Researcher: The binder, an antibody Fv, covers a helical face and a neighbouring strand of a bacterial SUI1 domain-containing protein.

The target is: MRQESYKKQVPQGTQVYSTDPDPLPPPAAPDPGPPPKQQTARIWRDSKRRKGKTVTVIGGLQHDPATFEELLKTLKKSLGAGGTFKDGEIEIQGDHREAISAFFLKLGYKVKAVGG

The starting design is: VH: QVQLVQSGAEVKKPGASVKVSCKASGYTFGFLDIHWVRQAPGQGLEWMGTIGMIYGDTNYAQKFQGRVSMTRDTSTSTVYMELSSLRYEDTAVYYCARDMLSKSDTGDLYPVGGLEYWGQGTLVTVSS VL: QSVLTQPASVSGSPGQSITISCTGTSSNIGSRNRVSWYQQHPGKAPKLMIYEVSRRPSGVSSRFSGSKSGNTASLTISGLQAEDEADYYCFSFINLTTGVFGGGTKLTVL

Modeller: Numbering runs sequentially along each chain. Nothing here is measured; all structures and binding effects are model predictions.

Researcher: Heavy Leu32 rests against target Glu98 and Ala102, and heavy Tyr55 against target Lys106. Does a variant with Leu32→Ala and Tyr55→Leu bind more tightly or more loosely?

Modeller: More loosely, the model predicts, and it cannot place the binder reliably. Smaller side chains may cover the helix less well, but the pair does not separate their effects.

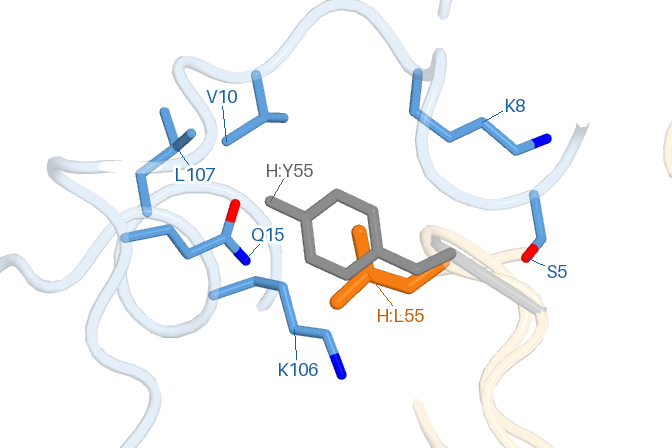
Heavy Tyr55→Leu overlaid on the earlier pose near target Lys106 and Leu107, with the old side chain gray, the new orange and target residues blue. Dashes in these pictures mark polar contacts in a single prediction; only those that persist from model to model count as bonds in the text.

Researcher: Suppose heavy Tyr55→Leu comes alone, replacing the ring against Lys106. What happens to binding?

Modeller: It would probably weaken. The pose is again uncertain. In this setting, the ring may support the lysine's long hydrocarbon stem better than leucine can.

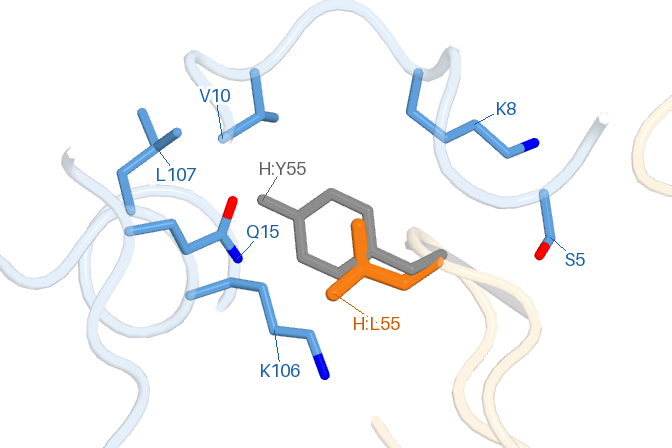
Heavy Tyr55→Leu overlaid on the earlier pose near target Lys106 and Leu107.

Researcher: In CDR-H3, heavy Leu101 lies against target Ser101 and Leu105, while heavy Tyr110 grazes Leu105. What if we go with Leu101→Lys and Tyr110→Trp?

Modeller: Predicted binding gets weaker, with no dependable pose. A charge beside the target's leucine could be costly, as could the larger ring.

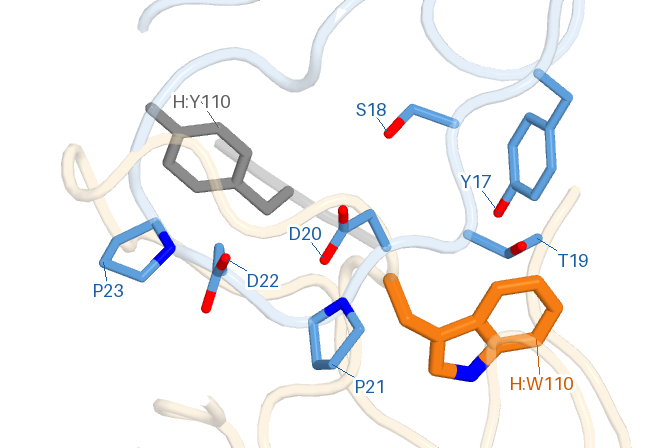
Heavy Tyr110→Trp overlaid on the earlier pose near target Tyr17 through Pro23.

Researcher: Heavy Phe31, in CDR-H1, nestles among target Ser78, Leu79, Ala99 and Phe103. Would Phe31→Val improve on the running best?

Modeller: No, it is a predicted setback, and the docking becomes unclear. Valine is hydrophobic too, but probably too short to span this largely nonpolar patch.

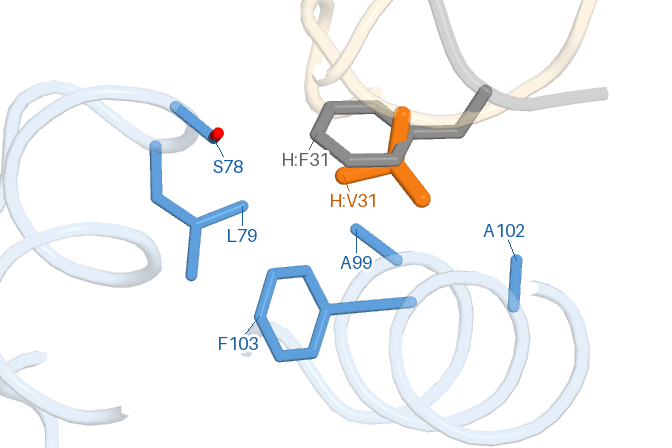
Heavy Phe31→Val with target Ser78, Leu79, Ala99, Ala102 and Phe103.

Researcher: Heavy Gly107 hydrogen-bonds to target Ala113, backbone to backbone. How does Gly107→His, together with Leu101→Tyr at the heavy position touching Ser101 and Leu105, affect the bound state?

Modeller: The model has it destabilised and offers no trustworthy arrangement. Either ring might crowd a closely fitting loop.

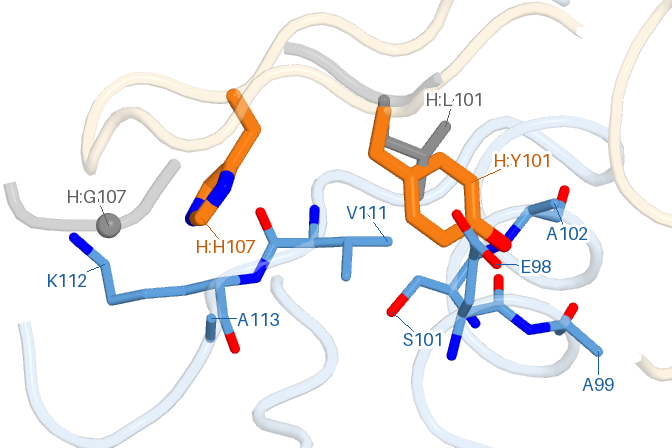
Heavy Gly107→His and Leu101→Tyr overlaid on the earlier pose near target Ser101, Ala102 and Val111 through Ala113.

Researcher: Take heavy Phe31 on its nonpolar patch and heavy Leu32 against Glu98 and Ala102. If Phe31→Pro and Leu32→Phe were the only differences, would binding stay the same?

Modeller: No, it is expected to decrease. No convincing pose emerges. Proline removes the ring and constrains the backbone, and a ring next door may not compensate.

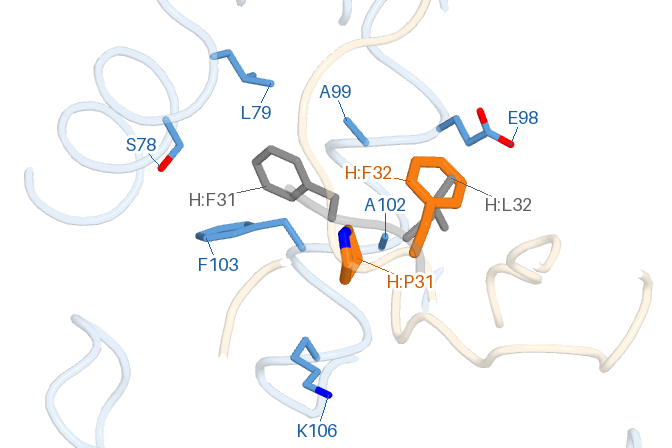
Heavy Phe31→Pro and Leu32→Phe overlaid on the earlier pose near target Leu79, Glu98, Ala102 and Phe103.

Researcher: Heavy Leu109 pairs its backbone with target Val111 and leans on Val111 and Ala113. Is the Leu109→Tyr variant tighter or looser?

Modeller: Looser, by prediction, with the binder's position unresolved. Tyrosine may be too long to sit against these small residues while preserving the backbone pairing.

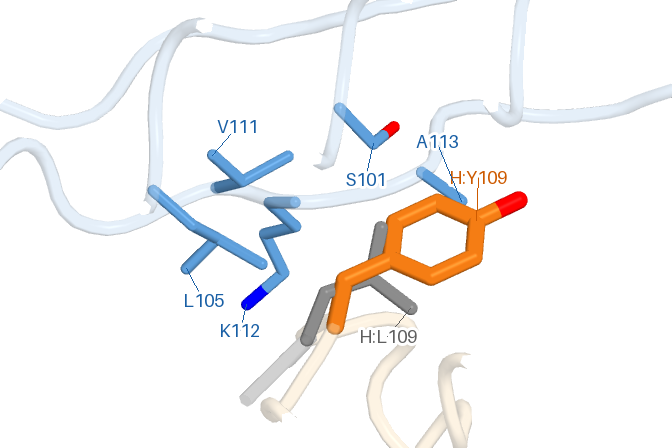
Heavy Leu109→Tyr with target Leu105, Val111, Lys112 and Ala113.

Researcher: Heavy Asp108 forms a salt bridge with target Lys112. Suppose we introduce Asp108→Lys?

Modeller: Binding would probably weaken, and the model settles on no reliable complex. The likely reason is that an attractive pair becomes two positive charges.

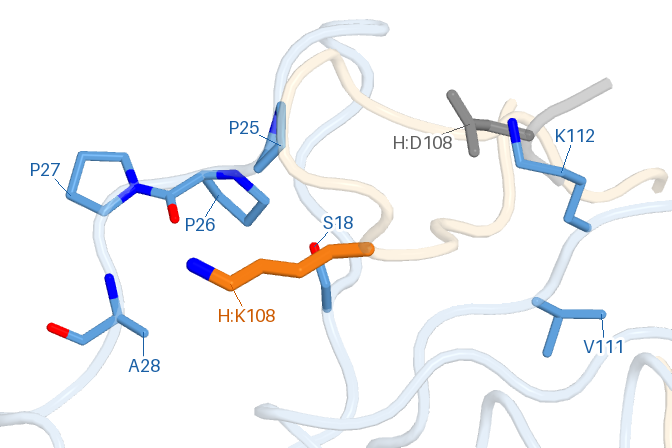
Heavy Asp108→Lys overlaid on the earlier pose near target Val111 and Lys112.

Researcher: Heavy Asp99 has no lasting target contact. What happens with Asp99→Glu?

Modeller: Predicted binding improves, making this the running best. Glu99 forms a salt bridge with target Lys106, presumably because its extra methylene lets the charge reach. The pose shifts: Lys106 loses its bridge to heavy Asp57 and its contact with heavy Tyr55, which now meets target Gln9. Heavy Leu101 also picks up target Ala102.

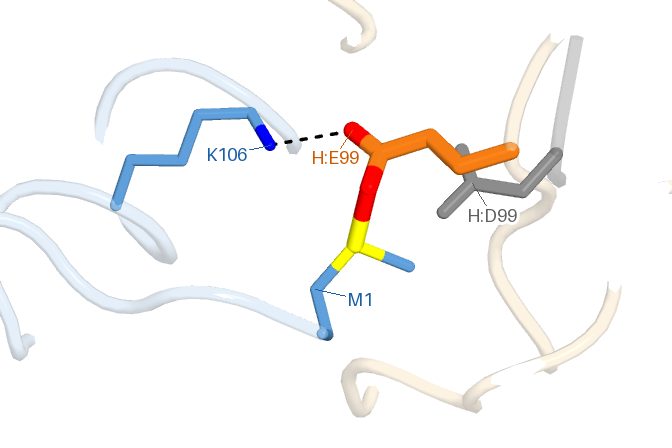
Heavy Asp99→Glu with target Met1 and Lys106.

Researcher: Light Ile94, in CDR-L3, makes no consistent contact with the target. Would adding Ile94→Leu be an improvement?

Modeller: Yes, a predicted improvement, and it joins Glu99 in the running best. The pose moves, but Leu94 has no steady contact either, so the contacts leave the gain unexplained.

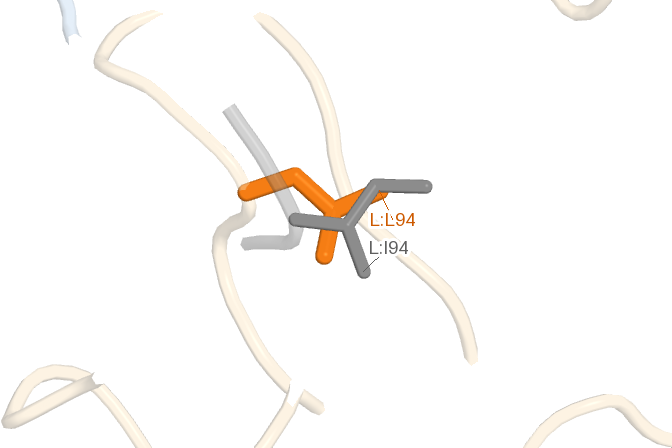
Light Ile94→Leu with the old binder overlaid on the new pose and no target residue close enough to draw.

Researcher: In CDR-H2, heavy Tyr55 now just brushes target Leu107, and heavy Asn59 has no regular contact. What do Tyr55→Leu and Asn59→Pro do to the bound state?

Modeller: It is greatly stabilised in the model, and both substitutions are carried forward. Leu55 only skims Lys106 and Leu107, Pro59 makes no steady contact, and the pose shifts, costing heavy Thr28 its hydrogen bond to target His96.

Tyr55→Leu hurt earlier, when the ring lay on Lys106; with that role gone, it may be easier to replace. Proline might also stiffen the region, but neither substitution can take the credit alone.

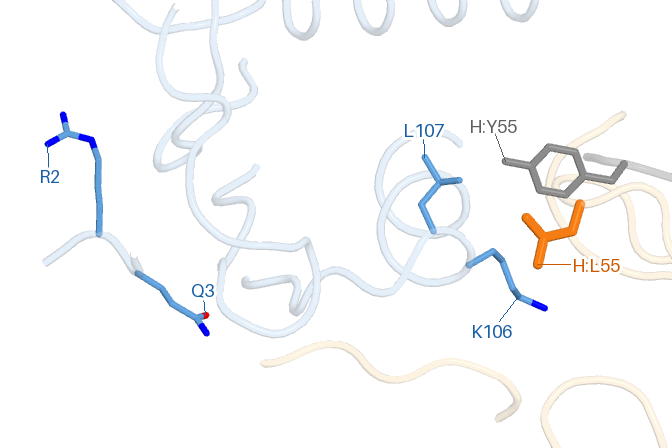
Heavy Tyr55→Leu with target Arg2, Gln3, Lys106 and Leu107.

Researcher: Heavy Gly107 still bonds to the backbone of Ala113. If Gly107→Thr were the only difference from the running best, would binding remain the same?

Modeller: No, it is computed to decrease. Threonine keeps that bond and adds hydrogen bonding and packing with Ala113, but heavy Thr106 loses its backbone hydrogen bond to target Lys112. A branched residue may distort a loop shape that glycine allows, outweighing the added contacts.

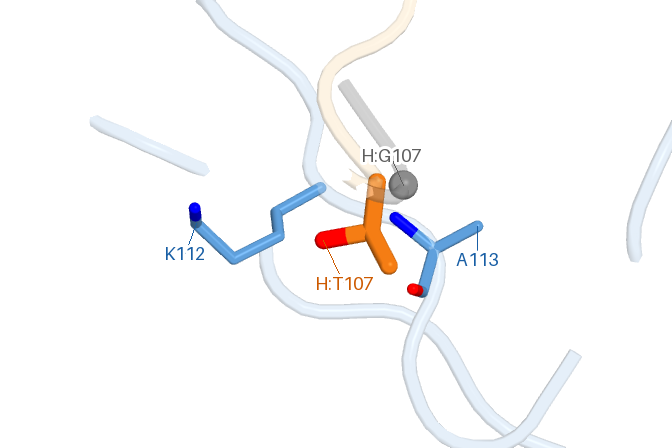
Heavy Gly107→Thr with target Lys112 and Ala113.

Researcher: Heavy Val112 has no persistent target contact. Does the Val112→Ile variant bind more tightly or more loosely?

Modeller: Neither; it is predicted to bind about as well, so the running best stands. Isoleucine finds no stable contact either, which probably leaves its extra carbon little to do.

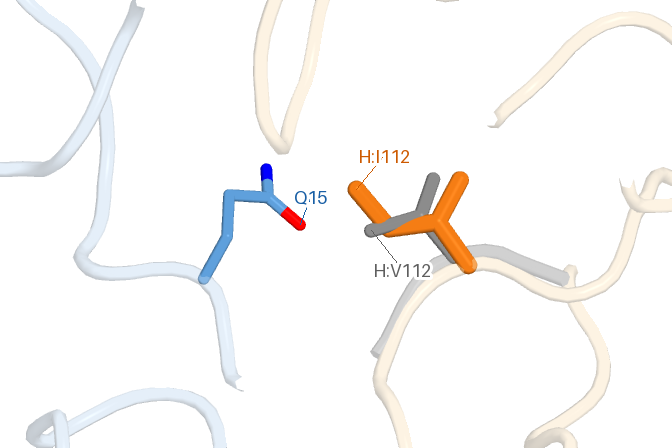
Heavy Val112→Ile near target Gln15, with the old binder overlaid on the new pose.

Researcher: Suppose heavy Gly107→Thr and Val112→Ile come together, replacing the glycine bonded to Ala113 and the valine without a partner?

Modeller: Binding would probably weaken sharply. The pose shifts, Thr107 loses hold of the target, and Ile112 merely grazes Leu105 and Lys106. Heavy Thr106 and Leu109 lose their backbone bonds to the strand, and heavy Leu101 leaves Leu105. Perhaps the loop tolerates isoleucine only while glycine keeps it adaptable.

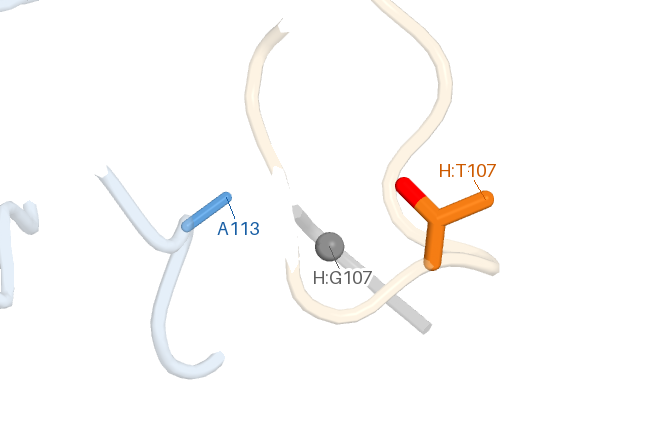
Heavy Gly107→Thr with target Ala113.

Researcher: Which design is best overall?

Modeller: The one with heavy Tyr55→Leu, Asn59→Pro and Asp99→Glu, plus light Ile94→Leu. Its predicted binding is far better than the start's, and its interface is modelled with confidence.

Its sequence is: VH: QVQLVQSGAEVKKPGASVKVSCKASGYTFGFLDIHWVRQAPGQGLEWMGTIGMILGDTPYAQKFQGRVSMTRDTSTSTVYMELSSLRYEDTAVYYCAREMLSKSDTGDLYPVGGLEYWGQGTLVTVSS VL: QSVLTQPASVSGSPGQSITISCTGTSSNIGSRNRVSWYQQHPGKAPKLMIYEVSRRPSGVSSRFSGSKSGNTASLTISGLQAEDEADYYCFSFLNLTTGVFGGGTKLTVL

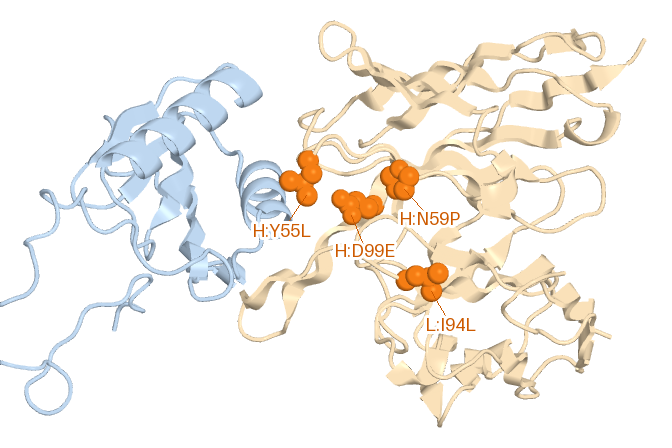
The final complex, with the target pale blue, the binder pale orange and side chains that differ from the start as orange spheres.

Researcher: What does this target want from a binder?

Modeller: The predictions favor nonpolar cover for the helical face: an aromatic ring at heavy 31 against Leu79 and Phe103, with aliphatic heavy Leu32, Ile54 and Leu101 around it. They also favor complementary charges: heavy Asp33 and Glu99 for target Lys106, heavy Asp108 for target Lys112, and heavy Arg98 for target Glu98. Along the strand, heavy Thr106, Gly107 and Leu109 supply backbone hydrogen bonds.

They argue against shrinking heavy Phe31, reversing the charge of heavy Asp108, or adding bulk at heavy 107 or 109. Positions with little direct contact are worth exploring, but their effects appear to depend on the pose and on the other substitutions present.